Biochemist: Our target is the nucleotide excision repair protein MMS19 from leotiomyceta fungi, possibly just one domain of it. The binder is an antibody Fv.

Target: MAELQDFMLVAEKDRDEAMRIAGVVASKLESKQTTLIDIVKSLGEYINDEDASIRGKAVSYLTAVIIALPDKFLSRQQIQVLTTFFCARIEDGGSITGLRTLHGMERFDKSMAQDTFRA

Starting binder: VH: QVQLQQSGPRLVRPSQTLSLTCAISGDSINKYFLFWSWIRQSPSRGLEWLGRTYYQGRWRNDYAVSVKSRITVNPDTSRNQFTLQLNSVTPEDTALYYCARGVGIGLDYYFDYWGQGTLVTVSS VL: QSALTQPASVSGSPGQSITISCTGTSSDVLEDNPVSWYQQHPDKAPKVLLYDDSRRASGVSSRFSGSKSGNTASLTISGLQAEDQADYHCSSALSINSIVFGGGTKLTVL

Predicted starting complex, target first:
């Protein structure tokens, strides 16, 4: 919650601070202080905002958190669901953030990244 | 604050289509990471998930294998509601039907709001 | 029946702790799939208690706790109270087309 609000404030102004905040959230995921369900629940209102800039920052937040996670943290099922989500973001406006996130997910499963690119 | 209000007929004859509606207040149906499900409950089978509709850039559906040939779940964003249609019903479809909101990512989910339930009897 | 097995009933006295189990019918069913738990009073819709194996939903008492070891999830209710008398259901998504509930456990508070 607090991390999301802080990220949204600095996302376009201070990239290093934005990534630090995402790293804190990734650490909380690793230590089970939070869950992916709680993270996506907190994003719900922002990802559906009428303002495309707010939607873009919300996608960037999730992207930054995923990139900060250690290798093999995400299950194959979680990777598949998140890939579907980011593919939908490309369709919802061709988001460059969505494309970068799909490339970042390659490190979790190379076979999945190849299939995602062909789809 | 989120409320799911169900409506629809309580008696359906065999071979007809069971149709129920779930109206949502306090939230919008077309939000990411929300899933709009139908779940039924009977003494013989307990709680049984039937299917869902959800928005991920476009509307998608997932249906339980046991009913996939007969079920349709449709969103109606203009009325902020979703419907169940279950074709070719038999007395085995007699149950208490719930709509429910799910929240999560794919297999990581839970149902945080439920409708009040509609007891549907399928009988000649 | 269901891919998740629960005891049909459990009972306890006020103040005691009780545990309700939920076991996959084959090994692996619950190891990789998160479990949620629902409380259902007579003539009422289910209400979520726990998700992601052990996380309490908003407004749920800390008397309710959850755990999972291997293929068995457990709901523990401590400090049992009369209002805890209800049916309890576990649930898990086994695939995109298979979200299952246990058969339910009737808790009686004596």
């Amino acid at each position: 919650m607090a991390e999301l609000q802080d990220f949204m404030l600095v996302a376009e102004k201070d990239r290093d601070e934005a990534m630090r905040i995402a790293g804190v959230v990734a650490s909380k995921l690793e230590s089970k202080q939070t869950t992916l369900i709680d993270i996506v629940k907190s994003l719900g209102e922002y990802i559906n905002d009428e303002d495309a800039s707010i939607r873009g920052k919300a996608v960037s937040y999730l992207t930054a958190v995923i990139i900060a996670l250690p290798d093999k943290f995400l299950s194959r099922q979680q990777i598949q669901v998140l890939t579907t989500f980011f593919c939908a973001r490309i369709e919802d406006g061709g988001s460059i953030t969505g494309l970068r996130t799909l490339h970042g997910m390659e490190r979790f499963d190379k076979s999945m990244a190849q299939d995602t690119f062909r789809a | 604050q989120v409320q799911l209000q169900q409506s629809g007929p309580r008696l359906v004859r065999p071979s007809q289509t069971l149709s129920l509606t779930c109206a949502i207040s306090g939230d919008s149906i077309n939000k990411y990471f929300l899933f709009w499900s139908w779940i039924r409950q009977s003494p013989s089978r307990g709680l049984e998930w039937l299917g869902r509709t959800y928005y991920q850039g476009r509307w998608r559906n997932d249906y339980a294998v046991s009913v996939k040939s007969r079920i349709t779940v449709n969103p109606d964003t203009s009325r902020n509601q979703f419907t169940l249609q279950l074709n070719s019903v038999t007395p085995e479809d007699t149950a208490l039907y719930y709509c429910a909101r799910g929240v999560g990512i794919g297999l990581d989910y839970y149902f945080d709001y439920w409708g009040q339930g509609t007891l549907v009897t399928v009988s000649s | 029946q269901s891919a998740l097995t629960q005891p049909a009933s459990v009972s306890g006295s006020p103040g005691q702790s009780i545990t309700i189990s939920c076991t996959g019918t084959s090994s692996d069913v619950l190891e990789d799939n998160p479990v949620s738990w629902y409380q259902q009073h007579p003539d009422k819709a289910p209400k979520v208690l726990l998700y992601d194996d052990s996380r309490r939903a908003s407004g749920v008492s800390s008397r309710f706790s959850g755990s999972k070891s291997g293929n068995t999830a457990s709901l523990t209710i401590s400090g049992l109270q009369a209002e805890d008398q209800a049916d309890y259901h576990c649930s898990s998504a086994l695939s995109i087309n298979s979200i299952v509930f246990g058969g339910g456990t009737k808790l009686t508070v004596l």

Where is the site?

Structural biologist: Every structure and outcome here is computed rather than measured. The site is mostly helical, within K32 to N48 and Q77 to R89. Hydrophobic residues such as I37, V40, V81 and F85 lie among polar ones such as T35, D38, K41 and N48.

Target residues have no prefix, while H: and L: mark the binder's heavy and light chains, each numbered sequentially. Every round builds on the running best and is compared with it.

Biochemist: Could you tell me whether H:L107F with L:R55E improves affinity?

Structural biologist: No, predicted affinity drops sharply. H:L107 in CDR-H3 rests against Q77, while L:R55 in CDR-L2 touches T35 and hydrogen-bonds to the K32 backbone. The variant cannot be placed reliably. Glutamate cannot donate that bond and may be repelled by D38, but either change could be responsible.

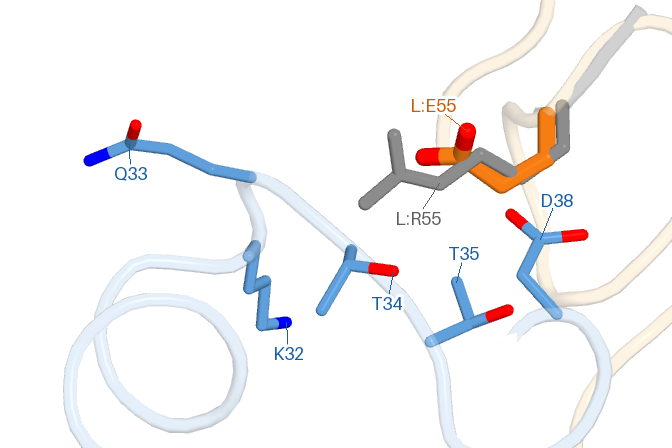
L:R55E beside K32, T35 and D38, with the old side chain gray, the new one orange and target residues blue. Throughout, dashed lines are the polar contacts of just the one model drawn; the description keeps to bonds found in a majority of the models.

Biochemist: Describe what H:F33M with H:G106D does to affinity.

Structural biologist: Predicted affinity falls steeply, with no dependable pose. H:F33 in CDR-H1 sits against V40 and F85, and H:G106 in CDR-H3 grazes V81. Losing an aromatic ring and adding a charge could each be costly on this hydrophobic patch.

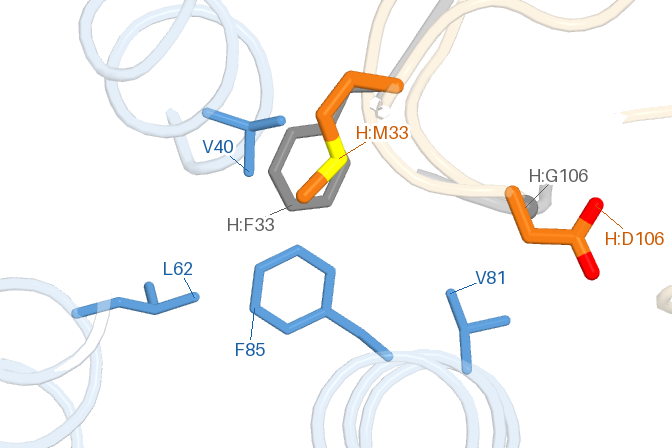
H:F33M and H:G106D with V40, V81 and F85.

Biochemist: What happens when the binder carries H:F33W?

Structural biologist: Binding probably stays level. The larger ring keeps V40 and F85 and adds V81 and L82. However, H:I105 loses V81, and H:Y110 loses its hydrogen bond to K41, so gains and losses may cancel. Phenylalanine stays.

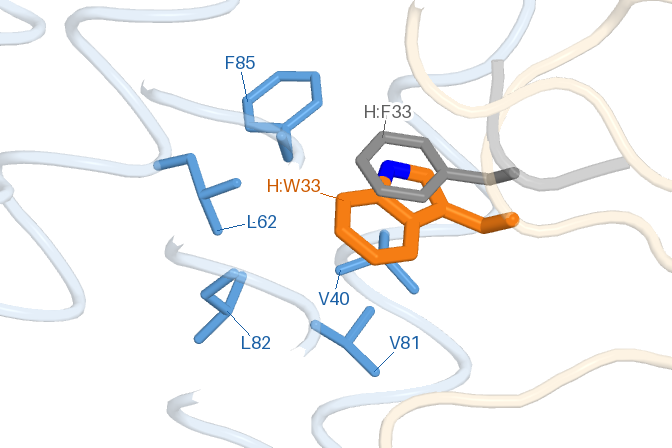
H:F33W with V40, V81, L82 and F85.

Biochemist: What's the effect of H:F33M with H:D108W?

Structural biologist: Negative, and strongly so in the prediction. The original residues touch V40 and F85 and, from CDR-H3, I37; their replacements have no trustworthy placement. Both rounds containing H:F33M fare badly, which hints that the ring matters, though neither isolates it.

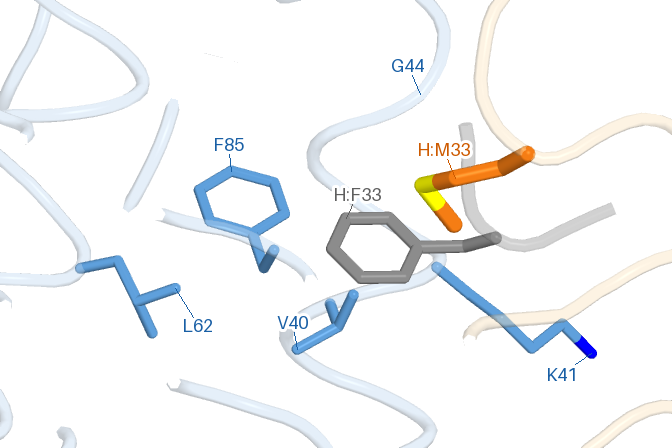
H:F33M with V40, K41 and F85.

Biochemist: Is binding worse or better with H:K31L and L:R55S?

Structural biologist: Neither; it's predicted to be about unchanged. In CDR-H1, H:K31 leans on N48, whereas leucine only brushes G44 and N48. Serine gives up the K32 backbone bond and scarcely reaches T35. New contacts, H:V103 with I37 and L:Y51 with T35, may compensate. The starting design remains the running best.

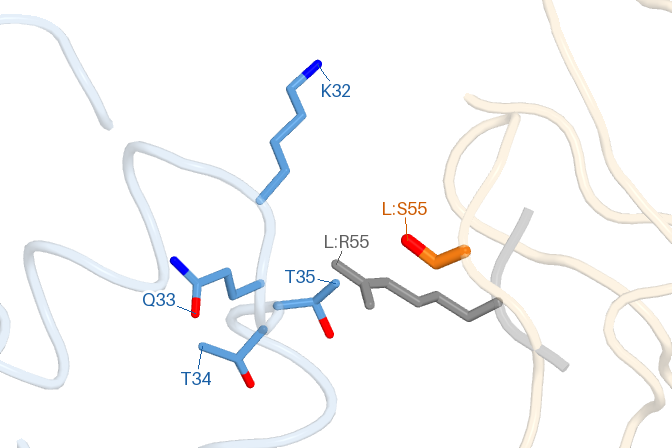
L:R55S with K32, Q33 and T35.

Biochemist: Would H:Y109V with L:Y51F hurt how the binder sticks?

Structural biologist: Yes, it's predicted to hurt. The framework residue L:Y51 lies against I37 and D38, hydrogen-bonding to the latter. Phenylalanine touches T35 and I37 but lacks the hydroxyl for that bond. That is a plausible cause, although H:Y109V also removes a faint CDR-H3 contact with I37.

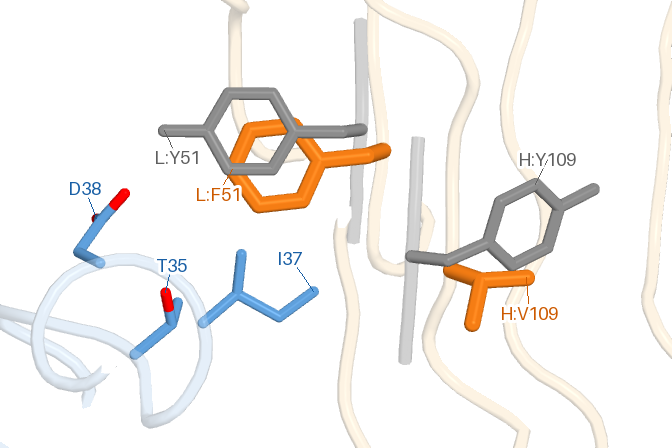
L:Y51F and H:Y109V with T35, I37 and D38.

Biochemist: Does H:Y32W with H:D108L improve affinity?

Structural biologist: Yes, predicted affinity improves, and this becomes the running best. In CDR-H1, H:Y32 touches I47 and F85. Tryptophan spreads across N48, F85, A88, R89 and D92, with a backbone hydrogen bond to N48. H:L108 keeps aspartate's I37 contact and adds Q77, Q78 and V81. A broader ring and an uncharged side chain may both cover these helices better, but I can't divide the credit.

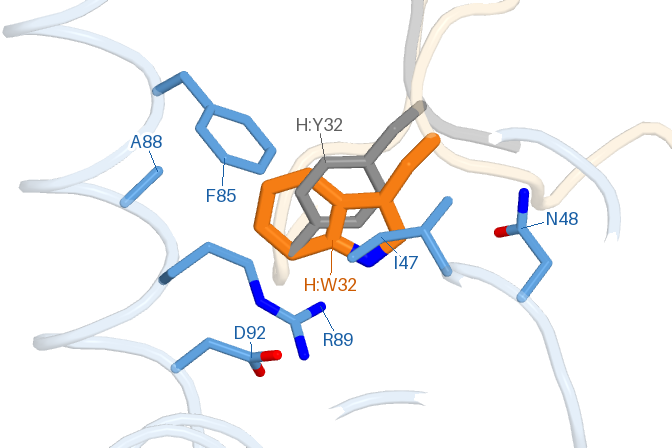
H:Y32W with I47, N48, F85, A88 and R89.

Biochemist: Describe the effect of H:V103G on that design.

Structural biologist: Predicted affinity falls a long way. H:V103 in CDR-H3 presses against K41, and with glycine no convincing complex emerges. Removing the side chain probably leaves a gap and may loosen the loop.

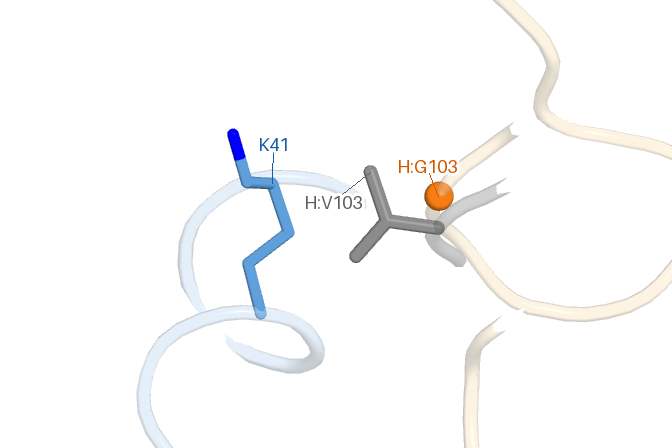
H:V103G beside K41.

Biochemist: What happens to binding with H:Y55V and H:L108E?

Structural biologist: It probably deteriorates badly. Glutamate keeps I37 and hydrogen-bonds to Q78, but loses leucine's contacts with Q77 and V81. Elsewhere, H:K31 and H:W32 let go of N48. A charge may suit this spot poorly. Neither residue at H:55, in CDR-H2, consistently touches the target, though an indirect effect is possible.

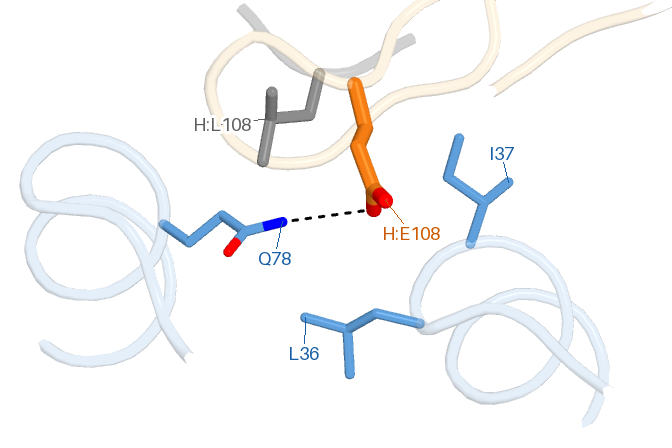
H:L108E with L36, I37 and Q78, the old binder laid onto the new pose.

Biochemist: What's the effect of H:W32T with H:V103E?

Structural biologist: Negative, by a wide computed margin. There is no reliable pose to inspect, but threonine is presumably too small to cover tryptophan's patch around F85. Glutamate might seem a partner for K41, yet it sacrifices valine's nonpolar surface. Either loss could matter.

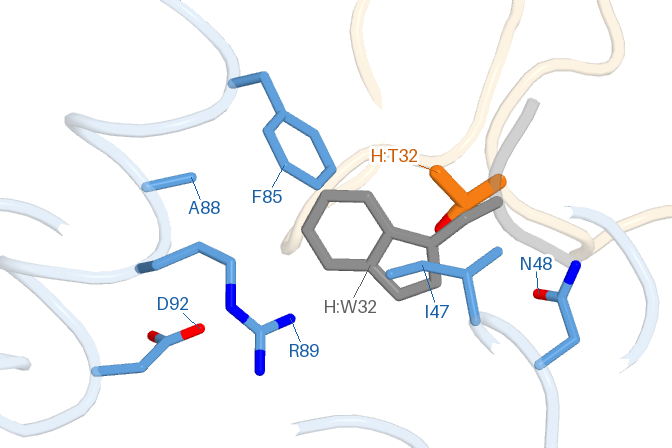
H:W32T with N48, F85, A88 and R89.

Biochemist: Is binding worse or better with H:Y109I and L:Y51K?

Structural biologist: Much worse, as modelled, and the binder's position becomes uncertain. H:Y109 only skims I37, while L:Y51 engages both I37 and D38. Lysine could in principle pair with D38, but may be a poor substitute for a ring against I37. The two effects aren't separated.

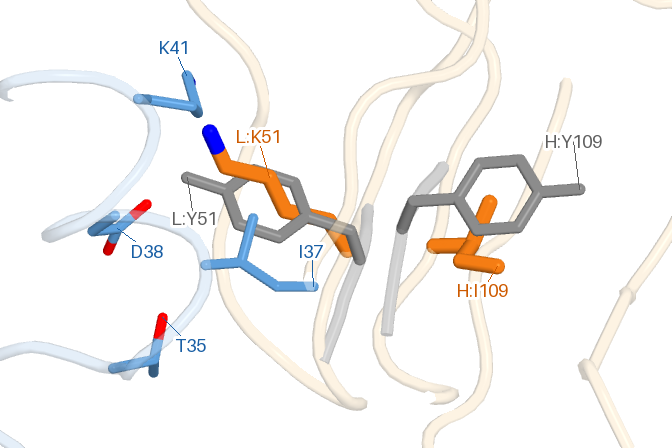
L:Y51K and H:Y109I with I37 and D38, the variant laid onto the earlier design's pose.

Biochemist: Would H:K31T hurt binding?

Structural biologist: No, it's actually expected to help, and it joins the running best. Lysine rests on N48, whereas threonine only grazes G44 and N48. Next door, H:W32 trades N48 and R89 for I47 and T84, and H:F33 gains V81. The benefit may come from how these rings settle. Leucine also makes only light contact here and shows no gain, but it comes with L:R55S and before H:Y32W.

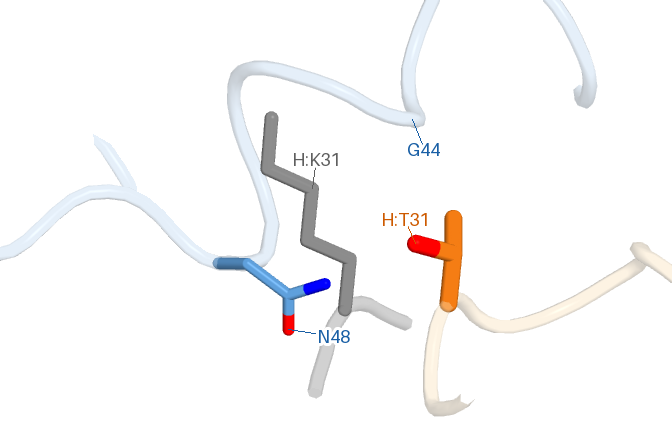
H:K31T with G44 and N48.

Biochemist: Can you tell me whether H:V103E with H:G106S improves affinity?

Structural biologist: No, computed affinity drops heavily, leaving no credible pose. H:V103 now touches I37 as well as K41, and H:G106 lies close to Q77, Q78 and V81. A charge beside I37 or crowding at the glycine could explain it.

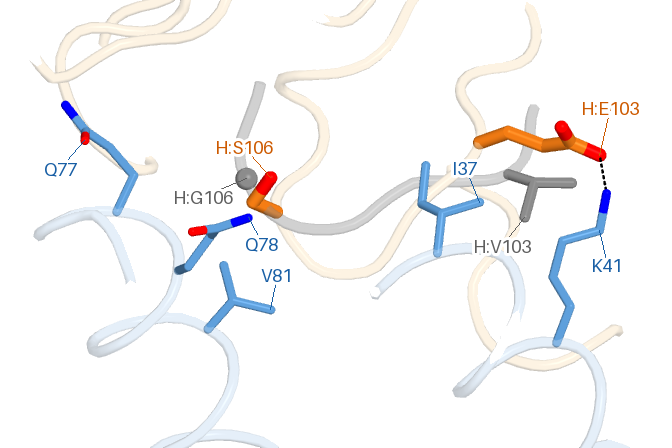
H:V103E and H:G106S with I37, K41, Q78 and V81.

Biochemist: Describe the result of H:G106L alone.

Structural biologist: Predicted affinity falls sharply. Glycine's contacts with Q77, Q78 and V81 are slight, yet the leucine variant finds no settled position. Since acidic, small polar and hydrophobic replacements all accompany large losses, I infer that the loop needs glycine's small size or backbone freedom.

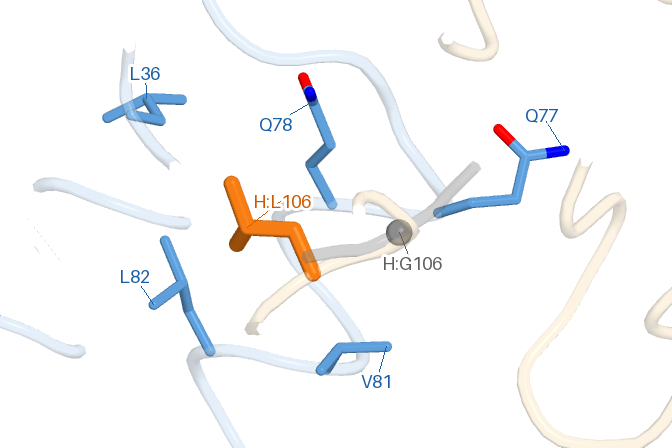
H:G106L with Q77, Q78, V81 and L82.

Biochemist: What happens when the binder carries L:N97S?

Structural biologist: Binding probably stays level. Neither asparagine nor serine at this CDR-L3 position makes lasting contact with the target, which fits a neutral result. The change isn't kept.

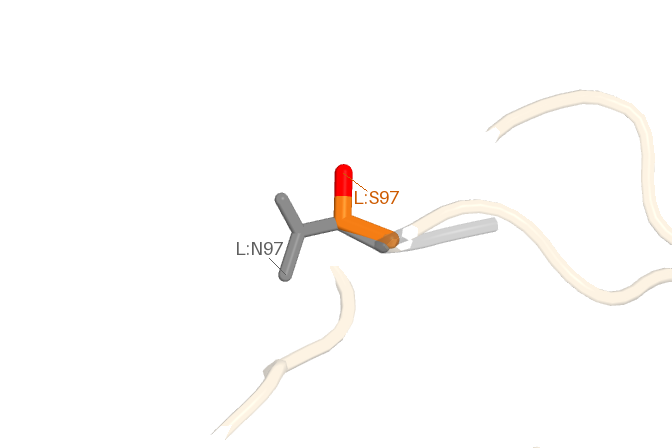
L:N97S, with no target residue close enough to be drawn.

Biochemist: What does L:Y51N do?

Structural biologist: Negative; the predicted loss is large. Tyrosine covers I37 and bonds to D38, while asparagine yields no well-defined complex. It can form hydrogen bonds but probably lacks the reach and flat surface. This round isolates the tyrosine's importance.

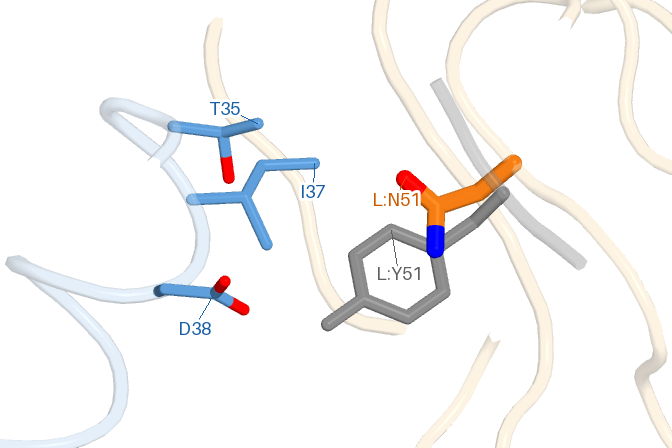
L:Y51N with T35, I37 and D38.

Biochemist: Is binding worse or better with H:Y110E and L:S98Y?

Structural biologist: Better, by prediction, and both changes are kept. H:Y110 in CDR-H3 touches I37 and hydrogen-bonds to K41. Glutamate retains I37 and forms a salt bridge with K41. Elsewhere, H:T31 gains a hydrogen bond to N48, and L:Y51 gains one to T35 as L:D52 loses its own. Position L:98 in CDR-L3 has no persistent contact before or after, so charge pairing is the likelier explanation, though it isn't tested alone.

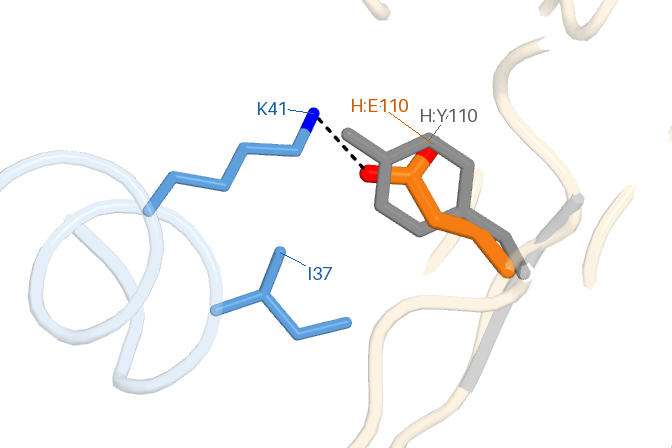
H:Y110E with I37 and K41.

Biochemist: Which design is best overall?

Structural biologist: That one, carrying H:K31T, H:Y32W, H:D108L, H:Y110E and L:S98Y. It is predicted to bind far better than the start, with a confidently modelled interface.

Final binder: VH: QVQLQQSGPRLVRPSQTLSLTCAISGDSINTWFLFWSWIRQSPSRGLEWLGRTYYQGRWRNDYAVSVKSRITVNPDTSRNQFTLQLNSVTPEDTALYYCARGVGIGLLYEFDYWGQGTLVTVSS VL: QSALTQPASVSGSPGQSITISCTGTSSDVLEDNPVSWYQQHPDKAPKVLLYDDSRRASGVSSRFSGSKSGNTASLTISGLQAEDQADYHCSSALSINYIVFGGGTKLTVL

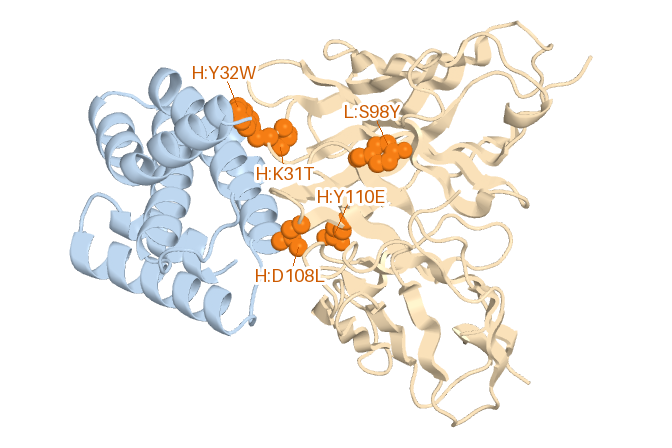
The whole final complex, target pale blue and binder pale orange, with side chains that differ from the start as orange spheres.

Biochemist: So what does this target want from a binder?

Structural biologist: The predictions favor aromatic rings around F85: tryptophan at H:32, and phenylalanine or tryptophan at H:33, with threonine at H:31 beside N48. In CDR-H3 they favor nonpolar side chains, with H:V103 and H:L108 against I37, and glycine at H:106. H:I105 covers L36 and L82, though no alternative is tried.

For K41 they favor acidic partners, H:E110 and the unchanged H:D112. On the light chain they favor tyrosine at L:51, whose ring meets I37 while it hydrogen-bonds to T35 and D38.

The clearest things to avoid are removing the H:V103 side chain, adding bulk at H:G106 and replacing L:Y51. Paired changes also argue, less firmly, against losing the rings at H:32 and H:33, and against acids at H:103, H:106, H:108 or L:55.